A helical minibinder against a fungal thioredoxin domain-containing protein

Let's begin with our starting design, a minibinder of 66 residues that rests two helices against its target. Here is its sequence: NKEVRQEQQNVIRYIKHYKKKKKEIKRLKKTGAASKEELQDMIRLLKLGFKFIIKHIKKLIRLMNQ

The target is a thioredoxin domain-containing protein from Agaricomycetidae, possibly just one domain of it: MPIYIADPSIDPVSLQTVPEKYLIFYASVVDGKMWCPDCVDVDPLIQEAFSGEDKPGALLVYVGNRTQWKTPSNIFRQAPWKVTGVPAIVKVKDGHPGERIVEGEITRDRLAEFVKAD

Modelled complex:
């Protein structure tokens, strides 16, 4: 099954109620491309890990353009998700943020270990 | 319409998840397998999930009326 994309208007609390066990926080697309090169670079690994019939469920959340993301009051930087950088992958446990891997931590081996655990 | 089909699938997924969580809460109450605090948190999230579904049903209706 595909990786579903969260509605651009989704509020952070509503993310606690979605069926997916993983949230993927990405830079938003500006002029046809995500503004964060690291998000572009990891996307093949993300697709390999979550896109497919027998892959764990993941929801893609765009955090805003560069200006919106750099603002400390960005809704995804706040509780409950407290995302510190993009790209980030956060496990959802009973509606609450669990373990995560962020930015340079997202490598093929560490992502495989991350989705394999639990 | 692609947007309508996407939103229909969203609503279906969210309702299915809501029903699953509601059934889990009923089971945990019956068996006593969860603390009072855990159940209160699950019920809070269930109520938020219901509001989220309603928001998406309203979006679906708007898309269908365009």
């Amino acid at each position: 099954m595909p990786i579903y994309i969260a509605d651009p208007s989704i509020d952070p609390v509503s993310l606690q109620t979605v069926p997916e066990k993983y949230l993927i926080f990405y830079a938003s697309v500006v002029d046809g491309k995500m503004w964060c090169p690291d998000c572009v670079d990891v996307d093949p690994l993300i697709q390999e890990a979550f896109s497919g019939e027998d892959k764990p469920g993941a929801l893609l959340v765009y955090v805003g353009n560069r200006t919106q993301w750099k603002t400390p009051s960005n809704i995804f930087r706040q509780a409950p998700w407290k995302v510190t950088g993009v790209p980030a992958i956060v496990k959802v446990k009973d509606g609450h943020p669990g373990e995560r891997i962020v930015e340079g931590e997202i490598t093929r081996d560490r992502l495989a270990e991350f989705v394999k655990a639990d | 319409n692609k947007e309508v089909r996407q939103e229909q699938q969203n609503v279906i997924r969210y309702i299915k998840h809501y029903k699953k969580k509601k059934k889990e809460i009923k089971r945990l109450k019956k068996t006593g397998a969860a603390s009072k605090e855990e159940l209160q948190d699950m019920i809070r999230l269930l109520k938020l999930g219901f509001k989220f579904i309603i928001k998406h049903i309203k979006k679906l209706i708007r898309l269908m009326n365009q």

All the structures and binding effects here come from computation, and none has been measured.

On the binder's first helix, Arg13 lies against the target's Tyr4 and forms a salt bridge with its Glu20. Binder Tyr14 and His17 both touch target Pro19, and the histidine also rests on target Val18 and hydrogen-bonds to its backbone.

On the second helix, binder Asp41 hydrogen-bonds to target His96. The binder's Leu45 and Leu48 meet the target's Gln16 and Val13, respectively. Binder Phe52 covers target Ile10, Ser14 and Val18, and binder Lys59 pairs with target Asp7. Each step mutates the current lead, meaning the best design so far, and is compared with it.

We start with E37A, for which the computed binding is essentially unaltered. This position on the binder's second helix has no lasting contact with the target as either glutamate or alanine. A salt bridge appears elsewhere, between binder Lys21 and target Asp94, but brings no clear benefit, so we keep the starting design.

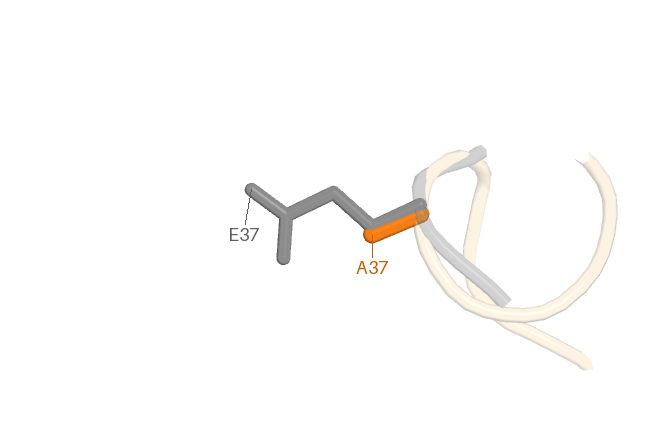
E37A, with no target residue near enough to draw; in close-ups the old side chain is gray, the new one orange and target residues blue. In every panel, a dashed line is a polar contact in that particular model; only those that persist from model to model count as bonds in the text.

The R13P variant comes next, and it is predicted to be a far weaker binder. The arginine's contacts with target Tyr4 and Glu20 give way to a complex that cannot be modelled reliably. Proline also lacks the backbone amide hydrogen that a helix uses, so both lost contacts and a disturbed helix could contribute. We leave it behind.

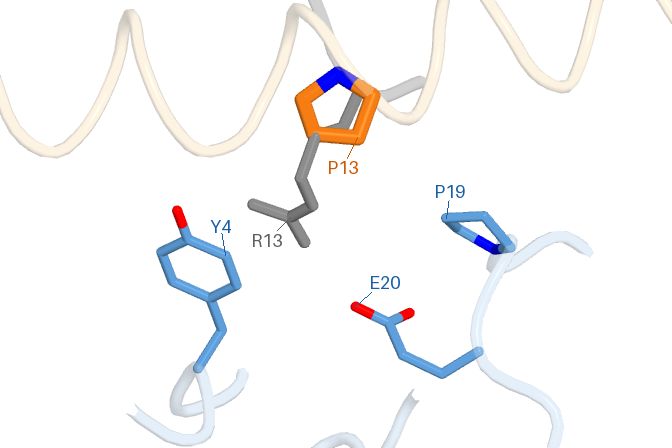
R13P beside target Tyr4, Pro19 and Glu20.

Following E38K, predicted binding is enhanced. The glutamate on the second helix had no regular partner, whereas the lysine forms a salt bridge with Asp94 in a target loop. Reversing the charge near an acidic residue plausibly explains the gain. This becomes the current lead.

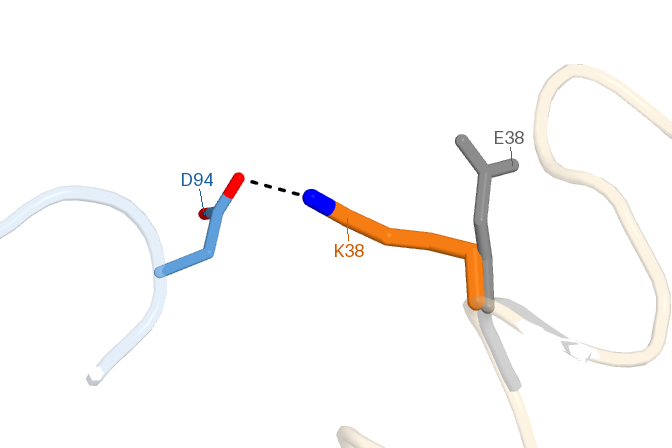
E38K beside target Asp94.

Now take R13M, K38N and F52N together. Modelled affinity turns out far lower, and no dependable binding arrangement emerges. The mutations remove the charges that paired with target Glu20 and Asp94, along with the ring covering target Ile10, Ser14 and Val18. This step cannot divide the blame among them, and the lead stands.

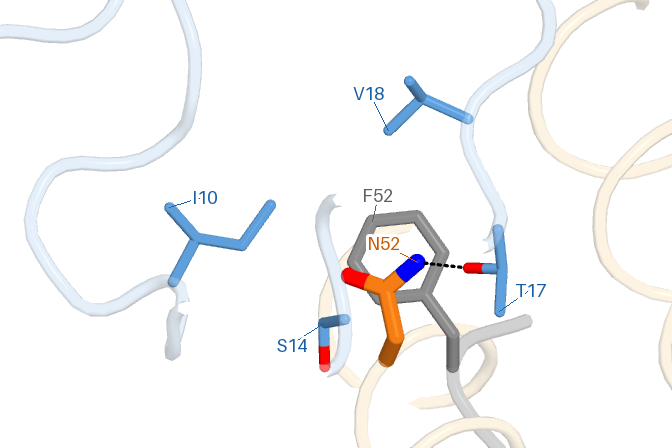
F52N with target Ile10, Ser14, Thr17 and Val18.

A binder with R13A, K38R and K55V is a much weaker predicted hit than the current lead. Its position on the target is uncertain, so we reason from the old contacts. Arginine preserves the charge at binder position 38, and binder Lys55 only grazed target Ser9 and Asp11. That makes the loss of binder Arg13 the likeliest cause, though it is not isolated here. We keep none of these.

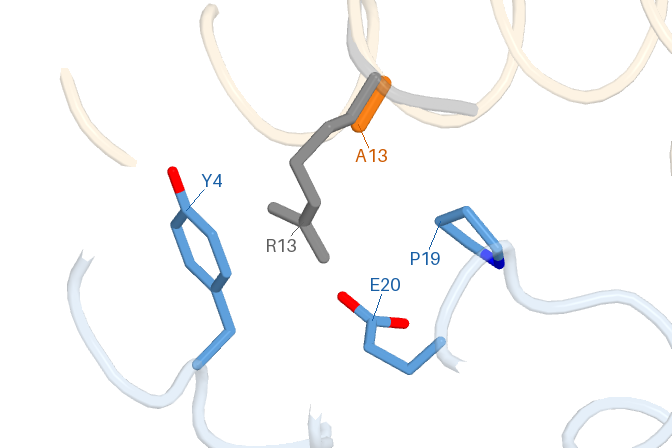
R13A, laid onto the earlier design's pose, with target Tyr4, Pro19 and Glu20.

For H17I, the computation gives far weaker binding, with no trustworthy placement of the binder. The histidine sat against target Val18 and Pro19 while hydrogen-bonding to the backbone of that loop. Isoleucine offers a greasy surface, but its side chain cannot make that bond, and its branched shape may fit poorly. The histidine stays.

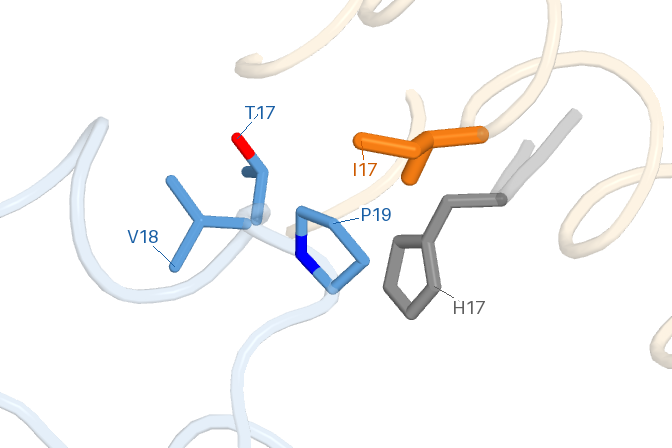
H17I with target Thr17, Val18 and Pro19.

Build K55H from the current lead, and you get the weaker binder by prediction. The lysine, on the second helix, brushed target Ser9 and Asp11, and the histidine brushes target Asp7 and Ser9. Such faint contacts explain little, though a mostly neutral histidine may suit this acidic neighbourhood less well. We retain the lysine.

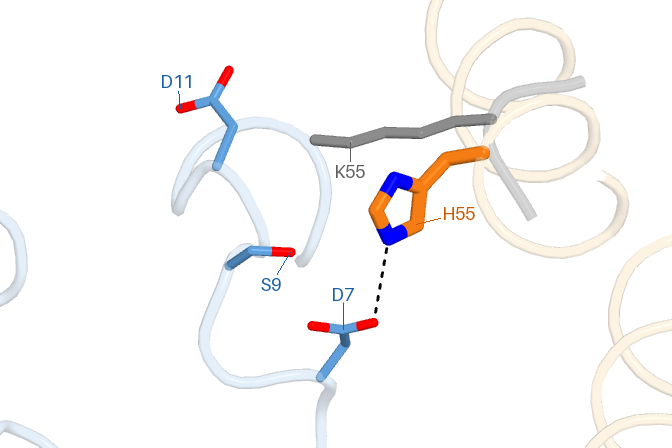
K55H with target Asp7, Ser9 and Asp11.

Following K38T, L45K and L48K, expected binding is sharply reduced, and the binder has no convincing seat on the target. Threonine gives up the salt bridge to target Asp94, while lysines replace the leucines that lay on target Gln16 and Val13. Burying those new charges could be costly, but we cannot separate the effects. The lead is unchanged.

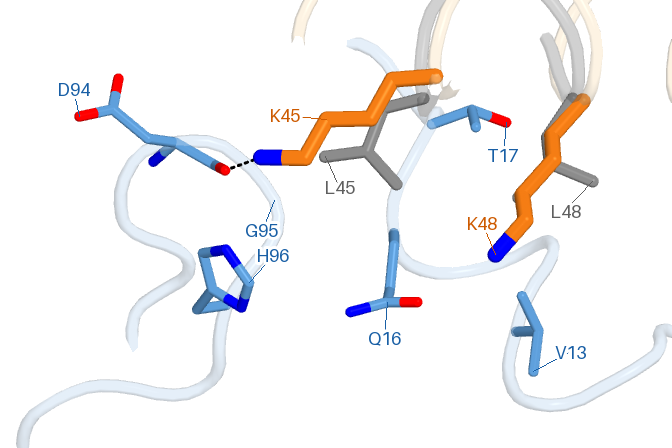
L45K and L48K with target Val13, Gln16, Thr17, Asp94, Gly95 and His96.

With N10V, R13H and K59N, computed affinity comes out far lower. The new contacts are too uncertain to describe. Previously, binder Asn10 only skimmed target Tyr4, but binder Arg13 and Lys59 paired with target Glu20 and Asp7. Neither histidine nor asparagine is a good substitute in a salt bridge, which may account for the drop. We set this variant aside.

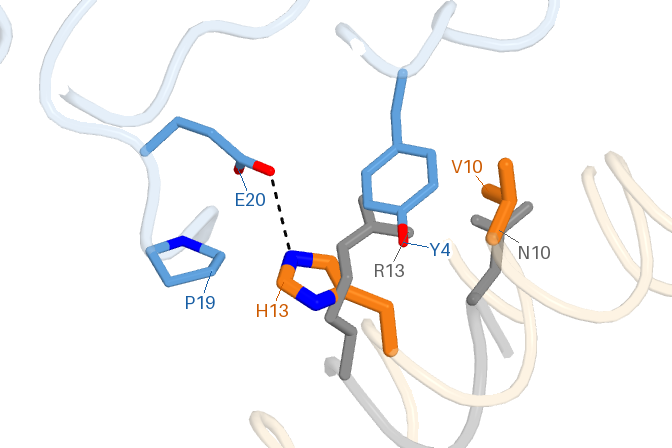
R13H and N10V with target Tyr4, Pro19 and Glu20.

The binder with R13M alone is predicted to be a far weaker hit than the current lead. Here we can see what changes: methionine still lies against target Tyr4, but the salt bridge to target Glu20 is gone. The inference is that packing alone is insufficient at this position and that the charge matters greatly. The arginine stays.

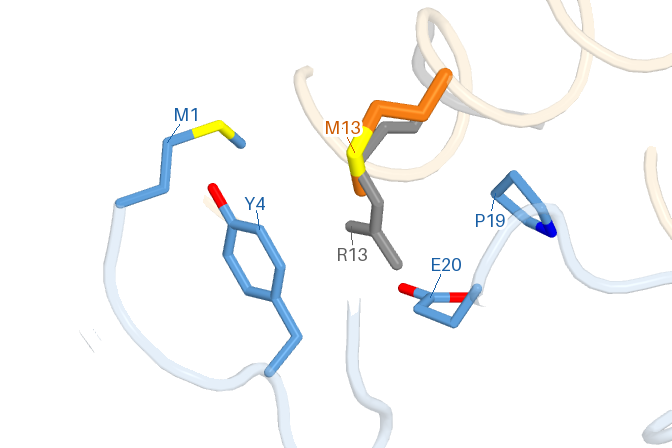
R13M with target Met1, Tyr4, Pro19 and Glu20.

Computed binding for D41V is much weaker, and the complex has no well-defined arrangement. In the lead, this aspartate both hydrogen-bonds to target His96 and rests against it. Valine's side chain cannot make the bond and is not especially comfortable in a helix. The polar contact probably matters, and we keep the aspartate.

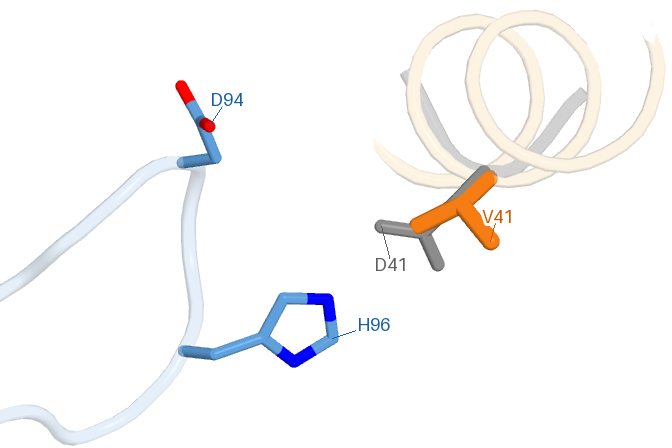
D41V with target Asp94 and His96.

The next variant carries K16A and F52N, and in the prediction it is neither clearly stronger nor weaker. Binder position 16 makes no lasting target contact either way. At binder position 52, asparagine trades the ring's hydrophobic contacts for hydrogen bonds to target Ser14 and Thr17, while still leaning on that serine.

Elsewhere, binder Tyr14 and Leu48 gain packing against target Val18 and Thr17, respectively, and binder Asp41 loses its packing against target His96. These exchanges seem to balance, suggesting that F52N was not the main problem in the earlier triple mutation. We stay with the current lead.

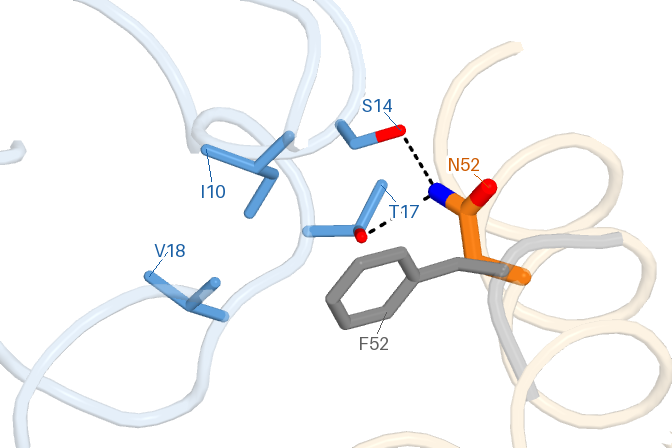
F52N among target Ile10, Ser14, Thr17 and Val18.

Following L45N, modelled binding is greatly reduced. Leucine lay against target Gln16, whereas asparagine hydrogen-bonds to that residue's backbone, and binder Asp41 loses its packing against target His96. Notice that a new hydrogen bond need not be a gain. A polar group must shed water to make it, and here the bond apparently fails to repay the lost leucine packing. We keep the leucine.

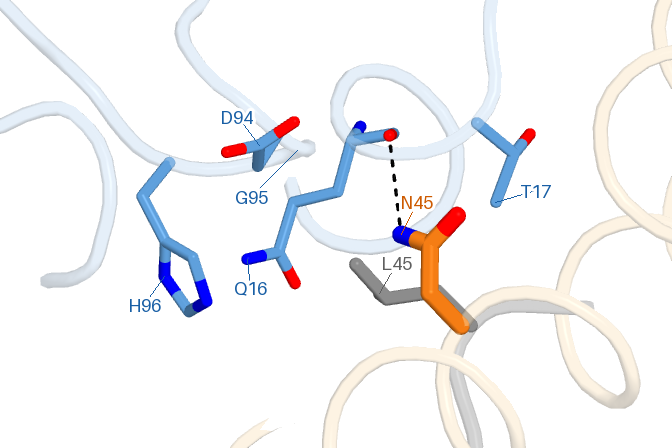
L45N with target Gln16, Thr17, Asp94, Gly95 and His96.

After K19L, L48E and G49A, predicted affinity turns out higher. Binder position 19 has no regular target contact before or after. Binder Glu48 still rests on target Val13, presumably through the hydrocarbon part of its side chain. Binder Ala49 now sits against target Thr17, which glycine scarcely reached, although binder Asp41 loses its packing against target His96.

Alanine may fill a small gap and steady the second helix, but no variant tests it alone. All three mutations join E38K in the current lead.

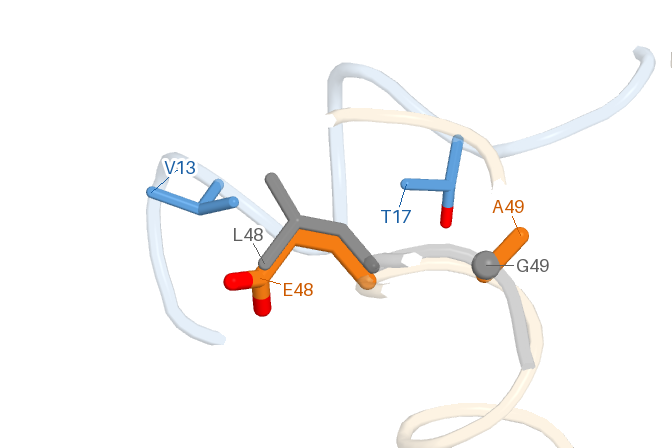
L48E and G49A with target Val13 and Thr17.

The binder with Q8R is, by computation, a comparable hit to the current lead. Neither glutamine nor arginine at this position on the first helix holds on to the target, so the added charge seems to have no partner. We do not carry it forward.

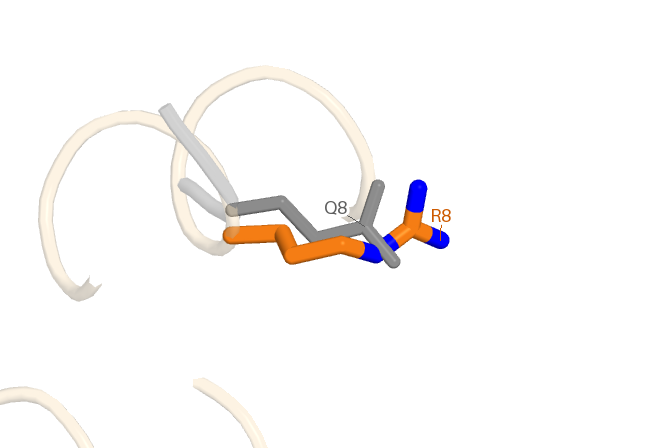
Q8R, with no target residue near enough to draw.

For E7Q and H56N together, the computed result is tighter binding. Binder position 7 has no persistent target contact in either form, and binder Asn56 gives up the histidine's glancing touch on target Asp7. Those local contacts do not explain the gain.

Elsewhere, binder Lys55 forms a salt bridge with target Asp11, and binder Tyr14 takes up contact with target Val18 as binder Phe52 lets go of it. A small resettling of the helices may be responsible, though we cannot credit either mutation alone. Both are kept.

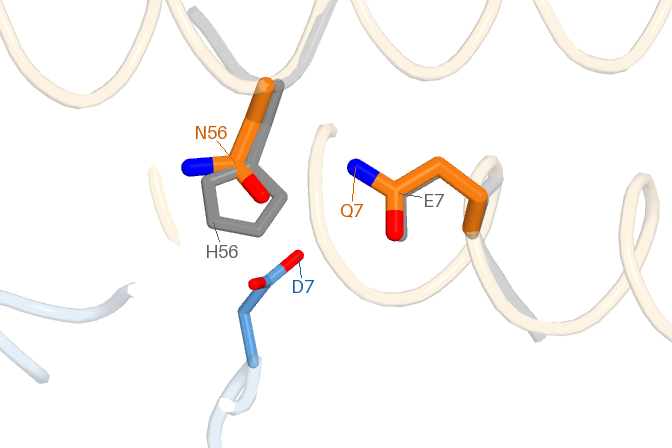
H56N and E7Q with target Asp7.

That gives us the best design overall, carrying E7Q, K19L, E38K, L48E, G49A and H56N. It is predicted to bind far better than the start, and its interface is modelled with confidence. Here is its sequence: NKEVRQQQQNVIRYIKHYLKKKKEIKRLKKTGAASKEKLQDMIRLLKEAFKFIIKNIKKLIRLMNQ

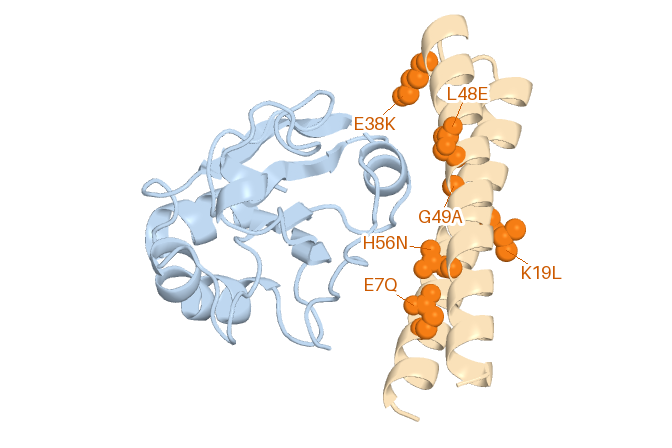
The whole final complex, with the target pale blue, the binder pale orange and side chains that differ from the start as orange spheres.

So what does this target want? The predictions favor positive side chains facing its acidic loop residues. The clearest case is binder Arg13, which pairs with target Glu20 while lying on target Tyr4. The binder's Lys21 and Lys38 both reach target Asp94, although binder Glu24 leaves a like charge nearby. The binder's Lys55 and Lys59 meet target Asp11 and Asp7, respectively.

Among those charges, the predictions favor specific hydrogen bonds and close packing: binder His17 against the backbone of target Val18, binder Asp41 at target His96, and binder Leu45 on target Gln16. Binder Tyr14 covers target Val18 and Pro19, though it was never varied, and a small alanine facing target Thr17 is plausibly useful. There appears to be more freedom at binder positions 48 and 52, where glutamate and asparagine, respectively, are tolerated alongside other mutations.

What the predictions disfavor in the binder is removing the charge at position 13, replacing Lys55 with histidine, putting branched hydrophobic residues in place of His17 or Asp41, and trading Leu45 for a short polar side chain, even one that makes a hydrogen bond.